# Designing a minibinder for a pyridoxamine 5'-phosphate oxidase N-terminal domain-containing protein

The target is a pyridoxamine 5'-phosphate oxidase N-terminal domain-containing protein from Pseudonocardiaceae.

Target sequence: MTANSGPAPRTLTDDELVELLGKQRFGVLATVKRSGHPHLSTVLYQWDAKERVIRVSTTADRLKARQIRANPRVALHVSGPDVWSFAAVEGDAELVETTDGPDLAPDRRLTITFPATRLYGTALDVGPQAGG

Starting binder: SPPTVAELLAAMPNASPMQLVKVLSPKVERIAREAGPEEKERVKAEIRQLYREKGDKYGDVLDILAQLISQ

All structures and outcomes here are computed rather than measured, so every statement about binding is a prediction.

## Step 1: Asp60Trp

Asp60Trp is expected to hurt badly compared with the starting design, the initial baseline. Asp60, on the binder's third helix, forms salt bridges with target Arg62 and Lys64. Tryptophan replaces that small acid with a large neutral ring, and the binder can no longer be placed reliably. Lost charge and added bulk may both contribute.

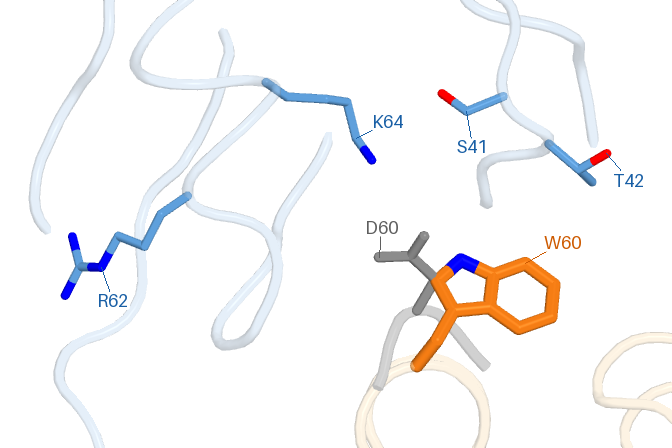
Asp60Trp near target Ser41, Thr42, Arg62 and Lys64, with the old side chain gray, the new one orange and target residues blue. These views use one predicted model apiece and draw its polar contacts as dashes; the text counts only contacts that most of the models share.

## Step 2: Ile47Glu/Leu68Met

Ile47Glu/Leu68Met brings a large predicted loss. On the third helix, Glu47 lies against target Leu104, which isoleucine only grazed. Binder Leu68 packed against target Leu44, but methionine merely brushes it, and binder Arg48 and Tyr51 let go of Leu104. New contacts form elsewhere, yet weaker nonpolar packing may outweigh them.

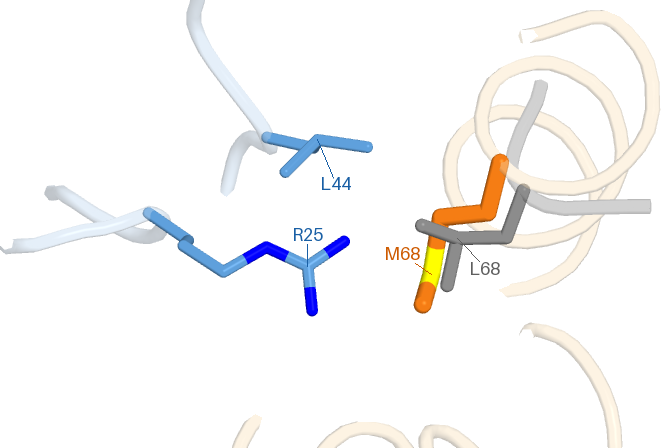
Leu68Met beside target Arg25 and Leu44.

## Step 3: Glu29Lys/Lys44Arg

Glu29Lys/Lys44Arg is expected to hurt. Reversing the charge of Glu29, on the binder's second helix, removes its salt bridge with target Arg25. On the third helix, Arg44 rests against target Leu104 as lysine did. The broken ion pair is the likelier cause, although the edits are not separated.

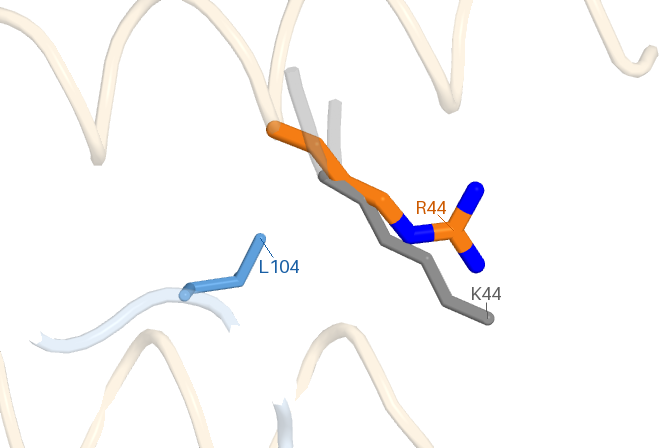
Lys44Arg beside target Leu104.

## Step 4: Met18Gln/Ile64Met

A large predicted loss follows Met18Gln/Ile64Met. Met18, on the binder's second helix, covers target Phe26 and Thr42, whereas polar glutamine offers only a hydrogen bond to Thr42. On the third helix, position 64 shifts from target Val43 and Leu44 to Thr42 and Val43. Together the edits appear to loosen a hydrophobic patch on the target's strands.

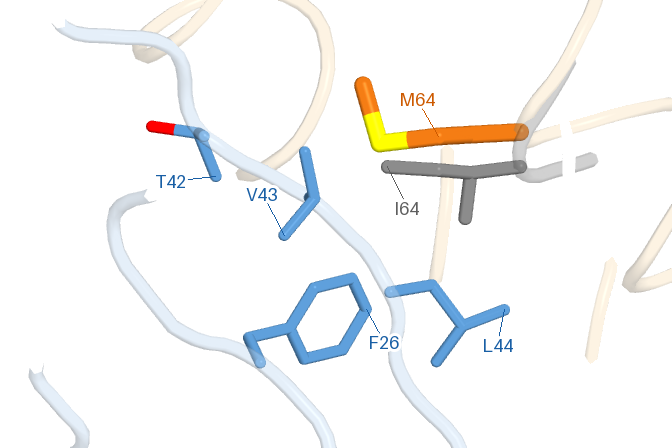
Ile64Met among target Phe26, Thr42, Val43 and Leu44.

## Step 5: Asp60Glu/Leu68Gln

Asp60Glu/Leu68Gln gives a predicted loss. Binder Glu60 keeps the negative charge, but its longer chain meets target Ser41 and hydrogen-bonds to Thr42 instead of pairing with Arg62 and Lys64. Binder Gln68 still touches target Leu44, now with a more polar side chain. Either misplaced charge or poorer hydrophobic contact could be responsible.

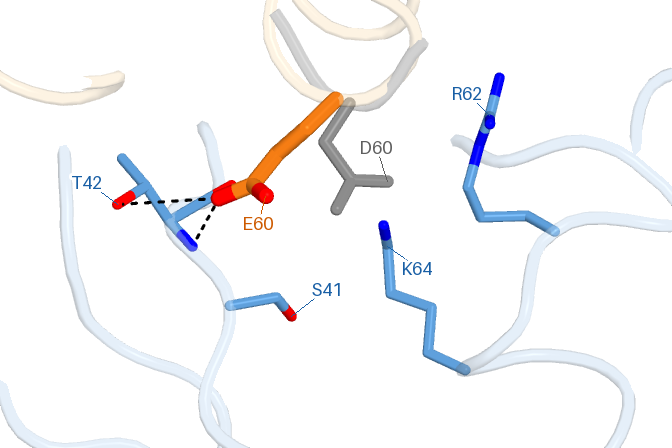
Asp60Glu near target Ser41, Thr42, Arg62 and Lys64.

## Step 6: Leu20Gln/Gly55Glu

Leu20Gln/Gly55Glu is expected to help and becomes the baseline. Position 20, on the second helix, has no lasting target contact before or after. On the third helix, Gly55 only skims target Arg62, while glutamate packs against it and forms a salt bridge. Binder Asp63 also gains contacts with target Thr59 and Arg109. These additions may explain the gain, though neither edit is tested alone.

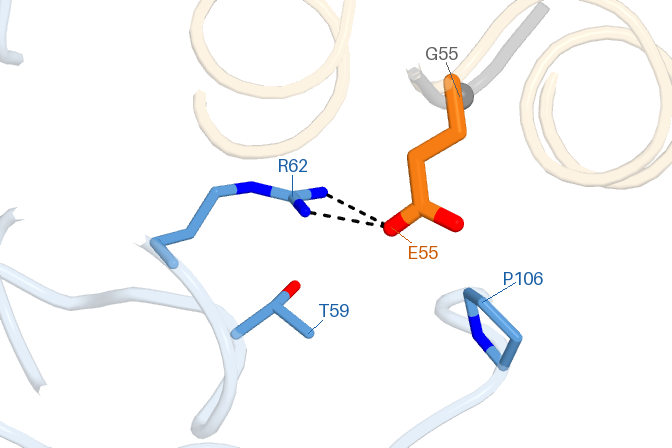
Gly55Glu near target Thr59, Arg62 and Pro106.

## Step 7: Tyr51Ala

Tyr51Ala leaves predicted binding essentially unchanged and is not kept. Removing the ring from the binder's third helix gives up packing against target Leu104, Ala105 and Pro106, and other loop contacts lapse too. Meanwhile, binder Asp60 and Gln67 gain hydrogen bonds to the backbone of target Thr42 and Ser57, respectively, which may compensate.

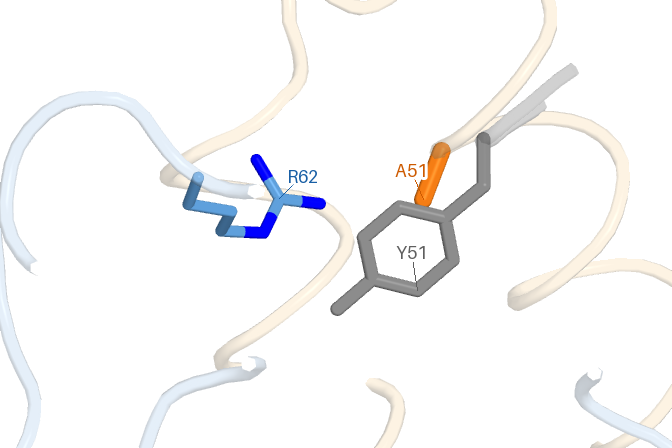
Tyr51Ala near target Arg62, with the old binder laid onto the new pose.

## Step 8: Ile64Tyr

Ile64Tyr is expected to hurt severely. In the baseline, binder Ile64 sits against target Thr42, Val43 and Leu44, but with tyrosine no dependable binding arrangement emerges. Taken with the earlier methionine variant, this suggests that the site prefers a compact, branched hydrocarbon to a longer side chain.

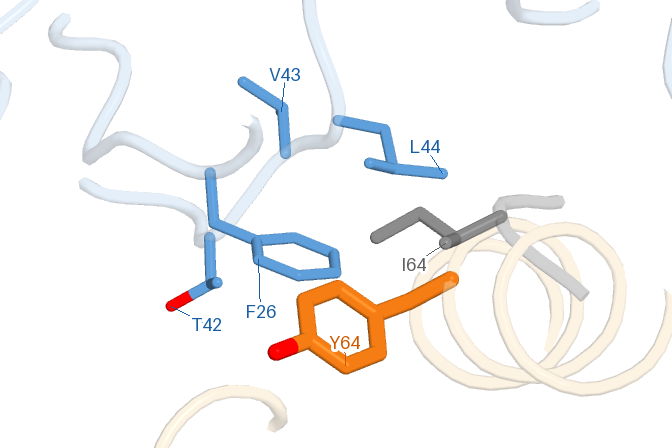
Ile64Tyr among target Phe26, Thr42, Val43 and Leu44.

## Step 9: Val21Phe/Ile69Phe

The result of Val21Phe/Ile69Phe is a predicted loss. On the second helix, Phe21 keeps valine's contact with target Phe26 and also reaches Thr42. On the third, Phe69 packs against target Leu104, which isoleucine hardly reached. However, binder Met18 loses its hold on target Phe26, Gly27 and Thr42, so the added bulk may displace a better-fitting neighbour.

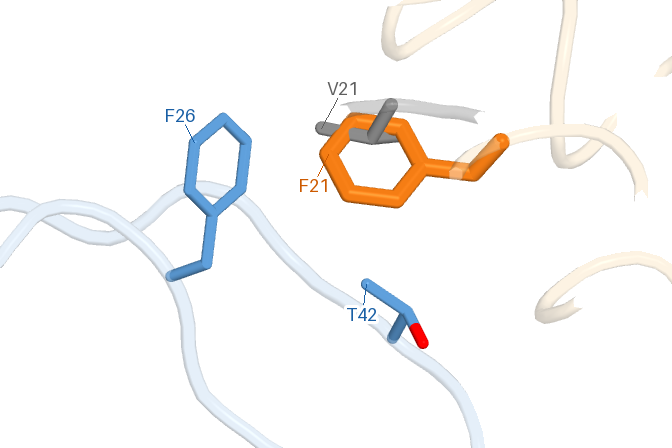
Val21Phe beside target Phe26 and Thr42.

## Step 10: Gly59Pro/Asp60Tyr

Gly59Pro/Asp60Tyr produces a large predicted loss. In the baseline, the backbone of binder Gly59 hydrogen-bonds to target Arg62, and binder Asp60 pairs with target Lys64. The edited binder has no well-defined position on the target. Proline may distort the third helix, while tyrosine, like tryptophan earlier, replaces the acid with a bulky ring.

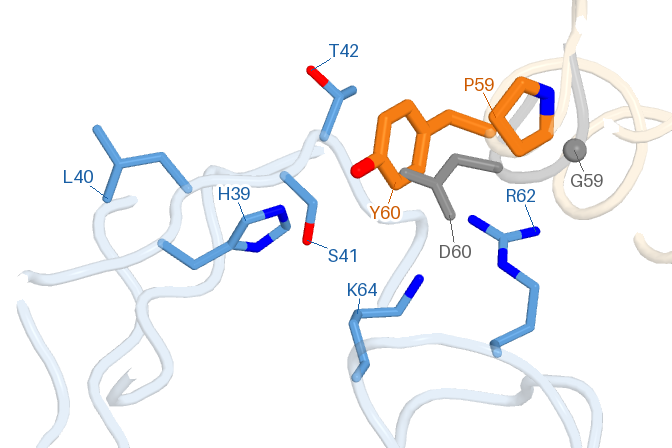
Gly59Pro/Asp60Tyr near target His39, Leu40, Ser41, Thr42, Arg62 and Lys64.

## Step 11: Glu55Pro/Gln67Glu

Glu55Pro/Gln67Glu is expected to hurt. Binder position 55 trades its side-chain contacts with target Arg62 for a backbone hydrogen bond. Glu67, on the third helix, retains glutamine's packing against target Leu44 and adds a hydrogen bond to Ser57 and a salt bridge with Arg109. Yet binder Asp63 loses contacts with target Thr59 and Arg109. Competition between the acids, or helix strain from proline, could account for the loss.

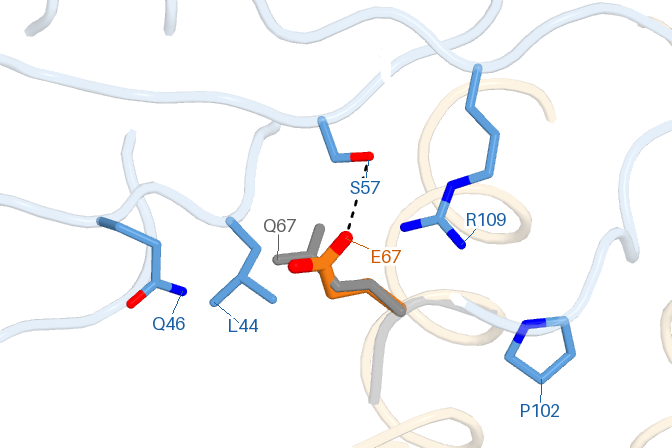
Gln67Glu among target Leu44, Gln46, Ser57, Pro102 and Arg109.

## Step 12: Asp63Asn/Ala66Val

Asp63Asn/Ala66Val yields a predicted gain, and both third-helix edits join the baseline. Asp63 had hydrogen bonds to target Thr59 and salt bridges with Arg62 and Arg109. Neutral asparagine instead hydrogen-bonds to Arg109 and the Ser57 backbone, and packs against Leu104. Binder Val66 meets target Pro102 and Leu104 as alanine did, with more nonpolar surface. Binder Arg48 gains contacts with target Asp103, while binder Glu55 slips away from Arg62. A snugger fit to the Leu104 loop may outweigh the lost ion pairs.

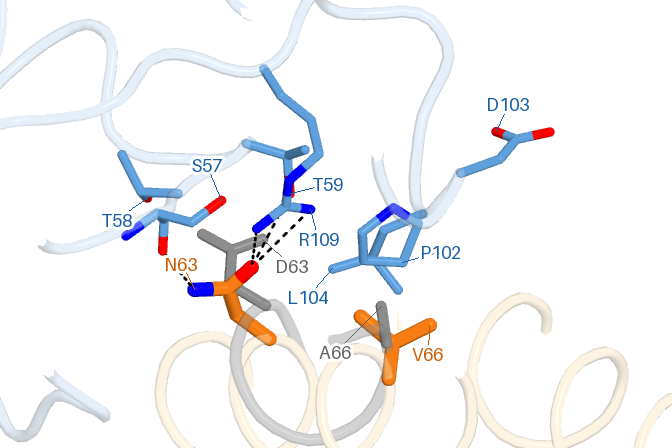
Asp63Asn/Ala66Val among target Ser57, Thr58, Thr59, Pro102, Asp103, Leu104 and Arg109.

## Step 13: Val21Met

With Val21Met comes a predicted loss. Methionine touches target Phe26 just as valine does, and binder Arg48 exchanges packing against target Asp103 for a salt bridge. These contacts do not explain the result, although it agrees with the phenylalanine variant in favoring a small residue here.

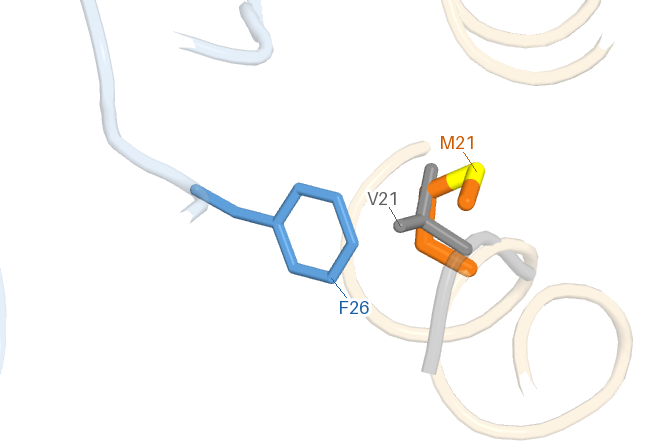
Val21Met beside target Phe26.

## Step 14: Glu29Pro

Glu29Pro is expected to hurt. The salt bridge to target Arg25 disappears, and binder Asn63 and Ser70 lose contact with target Arg109 and Pro102, respectively. Proline may disturb the second helix, but the lysine variant also lacks this bridge, which points to the acid's value.

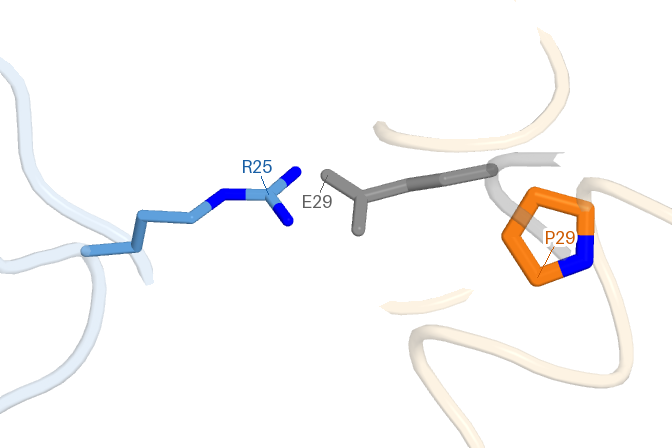
Glu29Pro near target Arg25.

## Step 15: Gln67Asp

Gln67Asp carries a large predicted loss. The shorter aspartate forms a salt bridge with target Arg109 but gives up packing against Leu44, and binder Arg48 detaches from target Asp103 and Leu104. As with glutamate here, pairing with Arg109 coincides with lost contacts elsewhere, suggesting that an acid draws the helix into a poorer position.

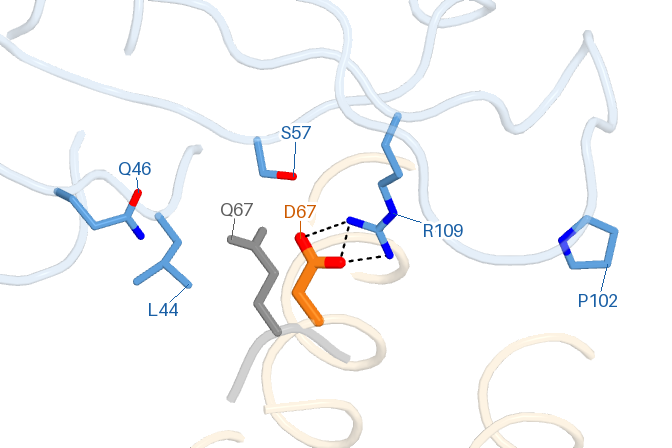
Gln67Asp among target Leu44, Gln46, Ser57, Pro102 and Arg109.

## Step 16: Glu55Ala

Glu55Ala is expected to help and is carried into the baseline. By this stage binder Glu55 has no persistent target contact, whereas Ala55 hydrogen-bonds to target Arg62 through its backbone. Binder Tyr51 gains packing and a hydrogen bond with target Asp61, although binder Arg48 loses its bond to the target's Asp103 backbone. Alanine may let the loop approach while supporting the helix better than glycine or proline.

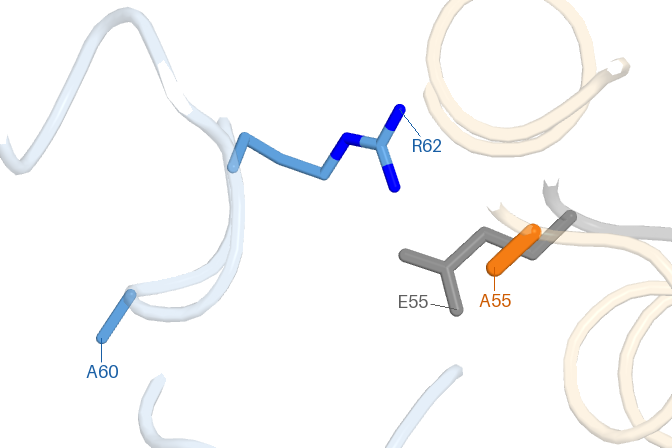
Glu55Ala near target Ala60 and Arg62.

## The resulting design

The best design carries Leu20Gln/Gly55Ala/Asp63Asn/Ala66Val. It shows a large predicted gain over the start, and its interface is modelled with confidence.

Final binder: SPPTVAELLAAMPNASPMQQVKVLSPKVERIAREAGPEEKERVKAEIRQLYREKADKYGDVLNILVQLISQ

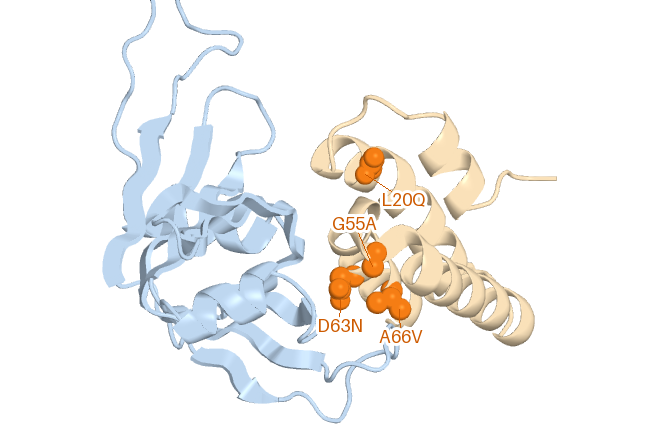
The whole final complex, with the target pale blue, the binder pale orange and side chains that differ from the start as orange spheres.

## What this target wants from a binder

The predictions favor closely fitted nonpolar side chains over the target's Phe26, Thr42, Val43 and Leu44. Binder Met18, Val21 and Ile64 provide this cover, with neutral Gln67 against Leu44. Enlarging positions 21 or 64 is disfavored, and Leu68 is worth retaining, although it is only changed alongside other edits.

Acids are favored at particular sites: binder Glu29 facing target Arg25, and the short Asp60 facing target Arg62 and Lys64. Near target Arg109, the preferred design uses neutral Asn63 and avoids an acid at position 67, so an extra salt bridge is no guarantee of a predicted gain.

The target's loop from Pro102 to Ala105 is met by binder Arg48, Tyr51, Asn63, Val66 and Ser70, with Asn63 and Val66 supported only as a pair and Tyr51 replaceable in an earlier baseline. Once that pair is present, a small alanine suits position 55 beside target Arg62. The predictions argue against aromatic rings at binder positions 60 and 64, and against proline in the contacting helices.